Student: The target is a PAAR domain-containing protein from Gammaproteobacteria: MRTIIQGKKVILVGDTTTTGGKVLSGSPLANQTQALARKGDPVFCPACKATGMISEGSTLANIAGVEIALEGHKVTCGCPDGCKLVASA

The starting binder is an antibody Fv: VH: QVQLVQSGAEVKKPGASVKVSCKASGYTFTYHNINWMRQAPGQGLEWMGWIVALKGEPTYADKFQGRVTFTLDTSISTAYMELSRLRSDDTAVYYCARSNLRGGRSPEYWGQGTLVTVSS VL: DVVMTQSPLSLPVTLGQPASISCRSSQSLLSKDGPIFLHWYLQKPGQSPQLLIYLGSNRASGVPDRFSGSGSGTDFTLKISRVEAEDVGVYYCMQTFSHGLTFGQGTKLEIK

The predicted pose of the binder on its target:
Amino acid sequence: MRTIIQGKKVILVGDTTTTGGKVLSGSPLANQTQALARKGDPVFCPACKATGMISEGSTLANIAGVEIALEGHKVTCGCPDGCKLVASA
Amino acid sequence: QVQLVQSGAEVKKPGASVKVSCKASGYTFTYHNINWMRQAPGQGLEWMGWIVALKGEPTYADKFQGRVTFTLDTSISTAYMELSRLRSDDTAVYYCARSNLRGGRSPEYWGQGTLVTVSS
Amino acid sequence: DVVMTQSPLSLPVTLGQPASISCRSSQSLLSKDGPIFLHWYLQKPGQSPQLLIYLGSNRASGVPDRFSGSGSGTDFTLKISRVEAEDVGVYYCMQTFSHGLTFGQGTKLEIK
Repeated sequence: MRTIIQGKKVILVGDTTTTGGKVLSGSPLANQTQALARKGDPVFCPACKATGMISEGSTLANIAGVEIALEGHKVTCGCPDGCKLVASA
Repeated sequence: QVQLVQSGAEVKKPGASVKVSCKASGYTFTYHNINWMRQAPGQGLEWMGWIVALKGEPTYADKFQGRVTFTLDTSISTAYMELSRLRSDDTAVYYCARSNLRGGRSPEYWGQGTLVTVSS
Repeated sequence: DVVMTQSPLSLPVTLGQPASISCRSSQSLLSKDGPIFLHWYLQKPGQSPQLLIYLGSNRASGVPDRFSGSGSGTDFTLKISRVEAEDVGVYYCMQTFSHGLTFGQGTKLEIK
């Protein structure tokens, strides 16, 4: 199932955001059904019509030195009101 | 390495249209927006809009709405900008640029520019 | 549209001396989550623009640490701690806060 780190679900490719966005890529090294997203991975945002990136990550877990993204972590896209990751089921 | 290579200079008469191509390489084309800017001789930079490569969805600056069309051919990683009903004040260098993922939609890698001259 | 106003428009400097360019926006560029949607570009003579600073203060890849960006709200500054000959060109601030992206008028930096 979906791994939990620091009480939050990990983020996979295809997960959404609070602005209706979609995580576009991730690391295939995790044992998940989809690639696992990390800080710096691209996220498309339909609200501001931009591809941005995950700008926050876990302080405890990384893959190849890059912090793992968790639900509720920030996305920097183009939305003035902010954008956060949402883990889908 | 990221490269954006634009089509060559164009000379057009008023009332005509121009189509500038921008071929991208060195990255996943669908992960980024392609911006279009222009710069009239001796003037500053002006944003014309962008296209979201993932969906083919353009956004046009208000000034150009109704005159400009952005399109893509993702099979060859190429973006196009077509500007219609050209006027002499459309004489400019036209740039394409890929968005910065880290930088809130900011254009990061720019093409070499395409001079479009509109002369009566 | 958000109006971006730069000063000065012309900036003659002596090699090795500091330089400072100001940019003011007609509305705040600070997002709710903290990022500042203000960016700086350099266009060297005969070249395409290159990104120097993004999101207020982050240097783009390959940009020397003598370049720094600061400011918040509506007032922003680009500083060059020691001007070098390769720094000659036109500097633009630009915002990506609104749905329409806008550039400042440009500041021409020249060696005197």

Where do they meet?

Tutor: The heavy chain covers the target strands around Phe44 and Lys49 to Met53, while the light chain meets the target loop around Pro80. Numbering is sequential along each chain. All structures and binding outcomes here are computed, not measured.

Student: Light Pro35, in CDR-L1, has no lasting target contact. Would Pro35→Asp compromise the binder's hold?

Tutor: Unlikely; the hold is predicted to tighten, and this becomes the working design. Light Asp35 forms a salt bridge with target Lys74. Pairing those charges probably helps, though removing proline may also relax the loop.

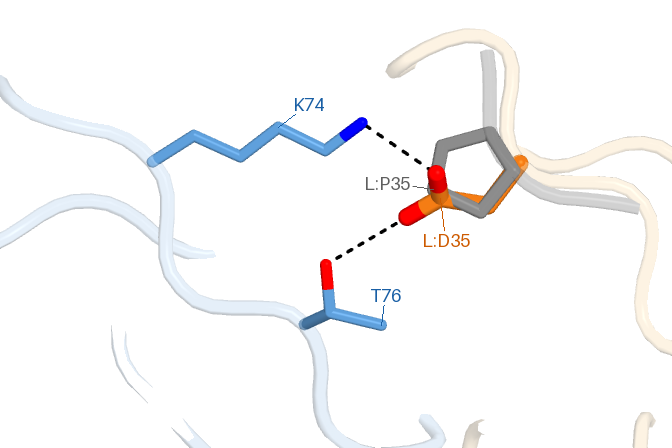
Light Pro35→Asp is shown with target Lys74 and Thr76, the old side chain gray, the new one orange and target residues blue. Dashes in these pictures mark polar contacts in a single prediction; the text follows the consensus of the predictions, so the two can differ.

Student: Heavy Trp50, in CDR-H2, lies against target Lys49. Is the Trp50→Val variant a stronger binder than the working design?

Tutor: No, it is predicted to be weaker, so tryptophan stays. Valine makes no stable contact. Heavy Glu57 also loses its salt bridge to target Lys49, and heavy Arg105 its hydrogen bond to the target Cys48 backbone. The broad ring probably steadies the lysine and its surroundings.

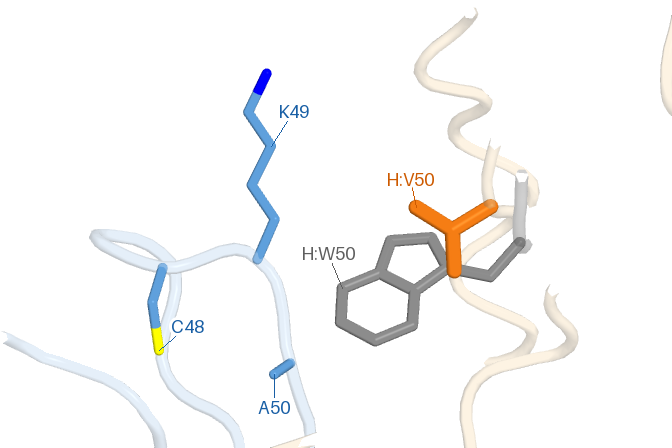
Heavy Trp50→Val is shown with target Cys48, Lys49 and Ala50.

Student: Light Lys32 shares a backbone hydrogen bond with target Pro80, and packing and a salt bridge with target Asp81. Light Leu55, in CDR-L2, grazes target Thr76. Does light Lys32→Arg + Leu55→Asp improve binding?

Tutor: No, predicted binding declines, and the pair is dropped. Arginine keeps the lysine's contacts, but light Asp55 has no steady partner. Heavy Arg105 gains packing with target Cys77, while light Asp33 loses it with target Gly82. An unpaired charge near the interface may be costly, though this trial cannot separate the changes.

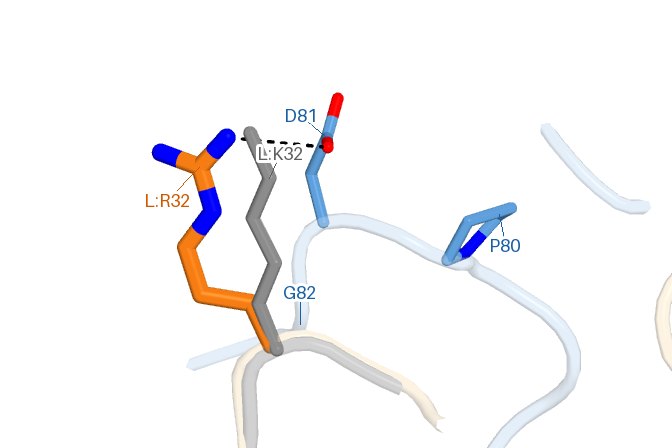
Light Lys32→Arg is shown with target Pro80, Asp81 and Gly82.

Student: Heavy Asn33, in CDR-H1, brushes target Lys49, Ala50 and Thr51, and heavy Lys55, in CDR-H2, rests on target Phe44. Would heavy Asn33→His + Lys55→Val compromise the hold?

Tutor: Yes, a looser hold is expected, so neither is kept. Histidine sits against target Ala50, while valine loses touch with the target. The ring may fit awkwardly, or branched valine may suit its loop poorly.

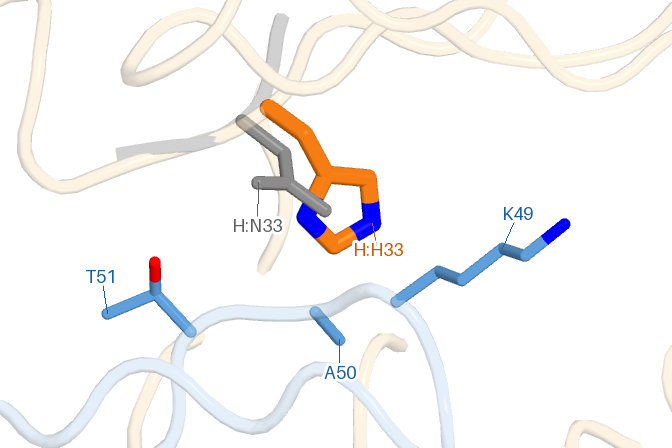
Heavy Asn33→His is shown with target Lys49, Ala50 and Thr51.

Student: Heavy Lys55 still rests on target Phe44, and light His99, in CDR-L3, skims target Ala47. Does heavy Lys55→Asn + light His99→Asn make a stronger binder?

Tutor: Yes, stronger in the prediction, and both join the working design. Heavy Asn55 only grazes target Phe44, and light Asn99 brushes target Ala47 and Cys48. Heavy Asn33 settles against target Ala50, while heavy Leu101 comes off target Gly52. Compact polar residues may fit better, but neither change can take sole credit.

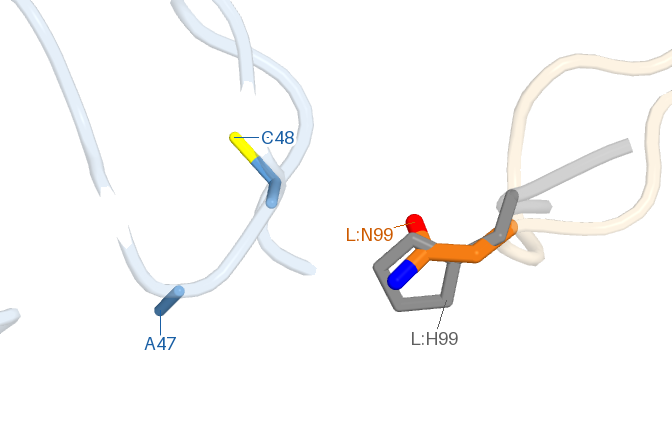
Light His99→Asn is shown with target Ala47 and Cys48.

Student: Heavy Thr59, in CDR-H2, just reaches target Lys49, as light Asn99 does target Ala47 and Cys48. Compared with the working design, does heavy Thr59→His + light Asn99→Val improve binding?

Tutor: No, predicted binding falls steeply, and both are discarded. Histidine still grazes target Lys49, and valine only target Cys48. Heavy Trp50 and Leu101 even gain contacts, so the contacts do not explain so large a loss.

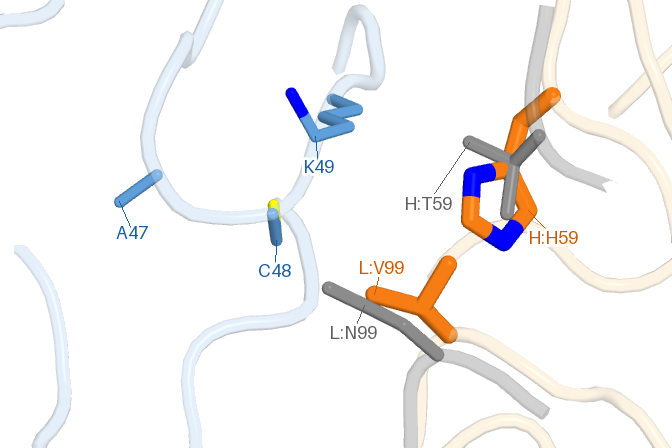
Light Asn99→Val + heavy Thr59→His is shown with target Ala47, Cys48 and Lys49.

Student: Light Phe97, in CDR-L3, leans on target Pro80. Would Phe97→Tyr loosen the hold?

Tutor: Unlikely; the modelled hold is about the same, and phenylalanine stays. Tyrosine covers the same proline, its hydroxyl apparently adding little.

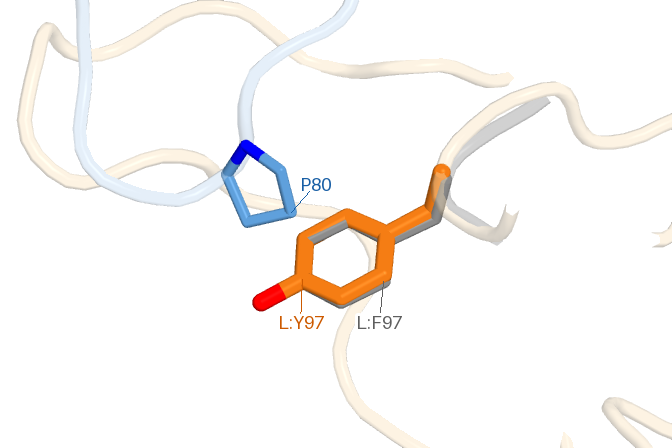
Light Phe97→Tyr is shown with target Pro80.

Student: Light Asp33 lies against target Lys74 and Gly82, hydrogen-bonds to the target Cys83 backbone and forms a salt bridge with target Lys84. Light Thr96, in CDR-L3, has no lasting contact. Is light Asp33→Tyr + Thr96→Tyr stronger?

Tutor: No, it is computed to be weaker and is set aside. Light Tyr33 rests on target Gly82 and Lys84 without the hydrogen bond or salt bridge, and light Tyr96 skims target Cys77. Light Lys32 also loses its salt bridge. The lost charge pairs may outweigh hydrogen bonds gained elsewhere, although either tyrosine could contribute.

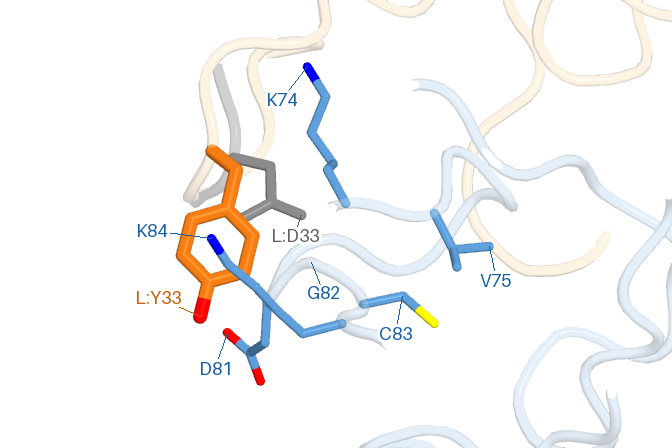
Light Asp33→Tyr is shown with target residues including Lys74, Gly82, Cys83 and Lys84.

Student: In CDR-L1, light Ser31 contacts target Pro80, and light Phe37 covers target Gly78. Does light Ser31→Thr + Phe37→Val improve on the working design?

Tutor: No, predicted binding is on a par, so neither carries forward. Threonine meets target Cys79 and Pro80, and valine still reaches target Gly78, suggesting that a ring is optional there. Elsewhere, light Asn99 gains a hydrogen bond while heavy Glu57 loses its salt bridge.

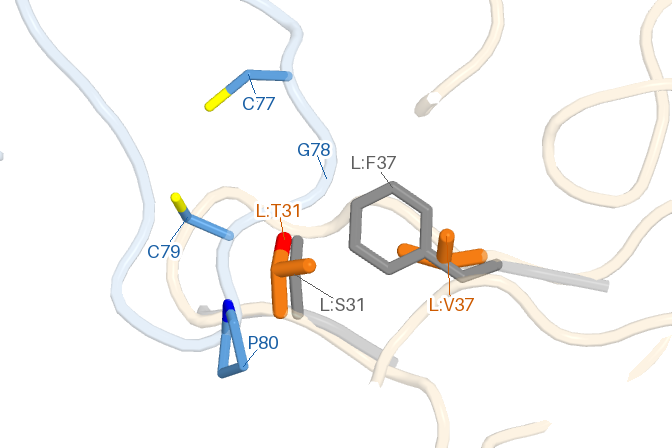
Light Ser31→Thr + Phe37→Val is shown with target Cys77, Gly78, Cys79 and Pro80.

Student: Light Lys32 holds the target's Pro80 backbone and Asp81 side chain. Would Lys32→Arg alone compromise binding?

Tutor: Unlikely; binding is expected to stay about level, and lysine remains. Arginine retains the backbone bond and packing, though here without the salt bridge. This points to light Leu55→Asp, alone or in combination, as the trouble in the earlier pair.

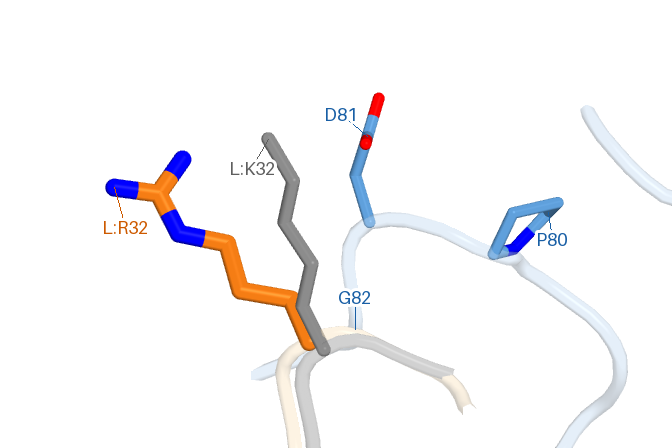
Light Lys32→Arg is shown with target Pro80, Asp81 and Gly82.

Student: Heavy Gly104, in CDR-H3, grazes target Cys77, and light Phe97 leans on target Pro80. Is heavy Gly104→Ala + light Phe97→Asn a stronger binder?

Tutor: No, it is predicted to be roughly equivalent and is not adopted. Alanine brushes target Thr76 through Gly78, while asparagine only skims target Gly78 and Pro80. New contacts from heavy Trp50, heavy Leu101 and light Phe37 may offset the thinner packing on the proline.

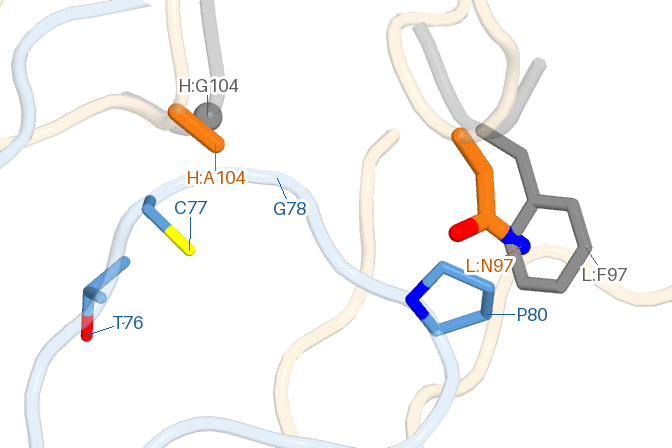
Light Phe97→Asn + heavy Gly104→Ala is shown with target Thr76, Cys77, Gly78 and Pro80.

Student: Light Ser31 sits against target Pro80, and light Asp35 pairs with target Lys74. Does light Ser31→Asn + Asp35→Asn improve binding?

Tutor: No, computed binding is comparable, and the working design stands. Light Asn35 gives up the salt bridge and just reaches target Thr76. Light Asn31 keeps the proline contact and adds a hydrogen bond to the target Cys79 backbone, which may compensate.

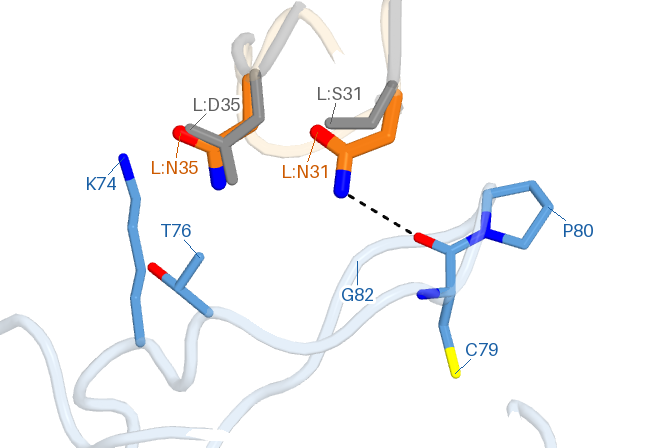
Light Ser31→Asn + Asp35→Asn is shown with target Lys74, Thr76, Cys79, Pro80 and Gly82.

Student: Heavy Asn33 now hydrogen-bonds to the target Lys49 backbone and rests on target Ala50. Would Asn33→Glu weaken the hold?

Tutor: Unlikely; the predicted hold is much the same, so asparagine stays. Glutamate keeps the packing and bonds instead to the backbone and side chain of target Thr51. One polar attachment seems to replace another.

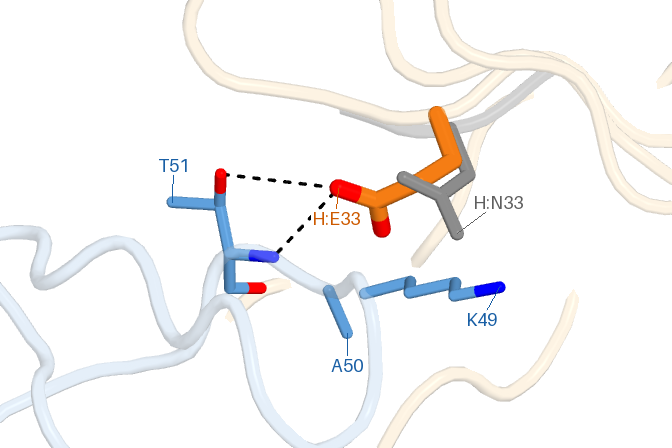
Heavy Asn33→Glu is shown with target Lys49, Ala50 and Thr51.

Student: Heavy Asn100, in CDR-H3, has no stable target contact, while light Phe97 lies on target Pro80. Is heavy Asn100→Ser + light Phe97→Met stronger?

Tutor: Yes, it is predicted to be stronger, and both enter the working design. Serine grazes target Thr51, and methionine keeps the proline contact. Light Asp35 gains a hydrogen bond to target Thr76, while light Asn99 bonds to the target Ala47 backbone and settles against target Cys48. The smaller serine or flexible methionine may let neighbours seat better, but their effects are not separated.

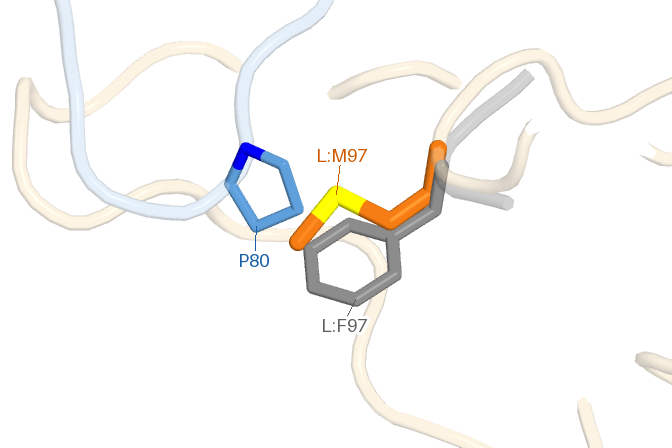
Light Phe97→Met is shown with target Pro80.

Student: Heavy Thr59 brushes target Lys49, and light Asp33 engages target Lys74, Gly82, Cys83 and Lys84. Does heavy Thr59→Gln + light Asp33→Arg improve on the working design?

Tutor: No, predicted binding declines sharply, and neither is kept. Glutamine has no lasting contact. Arginine lies along target Lys74, Asp81 and Gly82 and bonds to the backbones of target Val75 and Cys83, but the salt bridge to target Lys84 disappears, as does the backbone bond of light Lys32. A positive charge near two target lysines is plausibly unfavorable, though the heavy change may also matter.

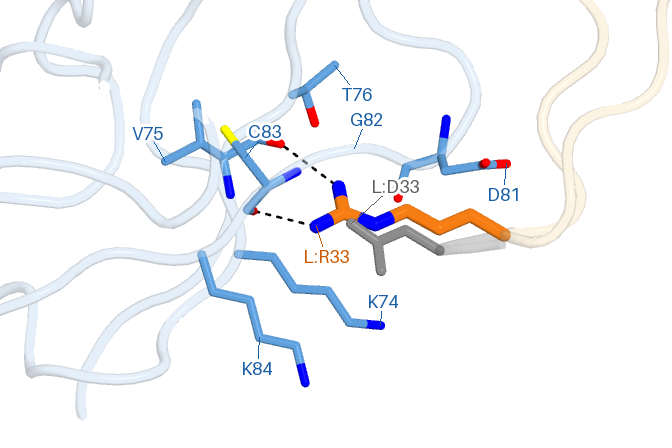
Light Asp33→Arg is shown with target Lys74 through Thr76 and Asp81 through Lys84.

Student: Which design ranks best overall?

Tutor: The one with heavy Lys55→Asn + Asn100→Ser and light Pro35→Asp + Phe97→Met + His99→Asn. It is predicted to bind far better than the start, with a confidently modelled interface. Its sequence is: VH: QVQLVQSGAEVKKPGASVKVSCKASGYTFTYHNINWMRQAPGQGLEWMGWIVALNGEPTYADKFQGRVTFTLDTSISTAYMELSRLRSDDTAVYYCARSSLRGGRSPEYWGQGTLVTVSS VL: DVVMTQSPLSLPVTLGQPASISCRSSQSLLSKDGDIFLHWYLQKPGQSPQLLIYLGSNRASGVPDRFSGSGSGTDFTLKISRVEAEDVGVYYCMQTMSNGLTFGQGTKLEIK

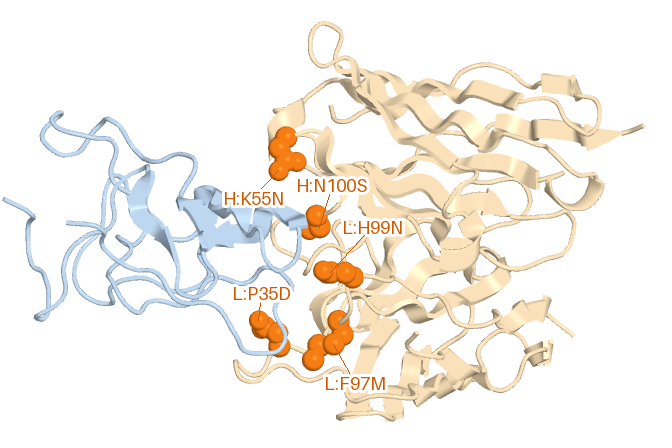
The final complex is shown with the target pale blue, the binder pale orange and side chains that differ from the start as orange spheres.

Student: What does this target want from a binder?

Tutor: The predictions favor acidic side chains facing its lysines: light Asp35 at target Lys74, light Asp33 at target Lys84 and heavy Glu57 at target Lys49, with the large ring of heavy Trp50 alongside. Of these, only light Asp35 and heavy Trp50 are supported by single changes. Heavy Tyr31, Val52, Leu54, Leu101, Arg102 and Arg105 supply further packing but are never varied.

They also favor compact polar residues at heavy 55, heavy 100 and light 99, and methionine at light 97 against target Pro80, all on evidence from pairs. Heavy 33 accepts asparagine or glutamate for hydrogen bonding, and light 32 accepts lysine or arginine.

They argue against shrinking heavy Trp50 to valine and, less directly, against aspartate at light 55, valine at light 99, or a bulky or positive residue at light 33. Heavy Thr59 is best left alone, since both large predicted losses include a change there, though neither isolates it.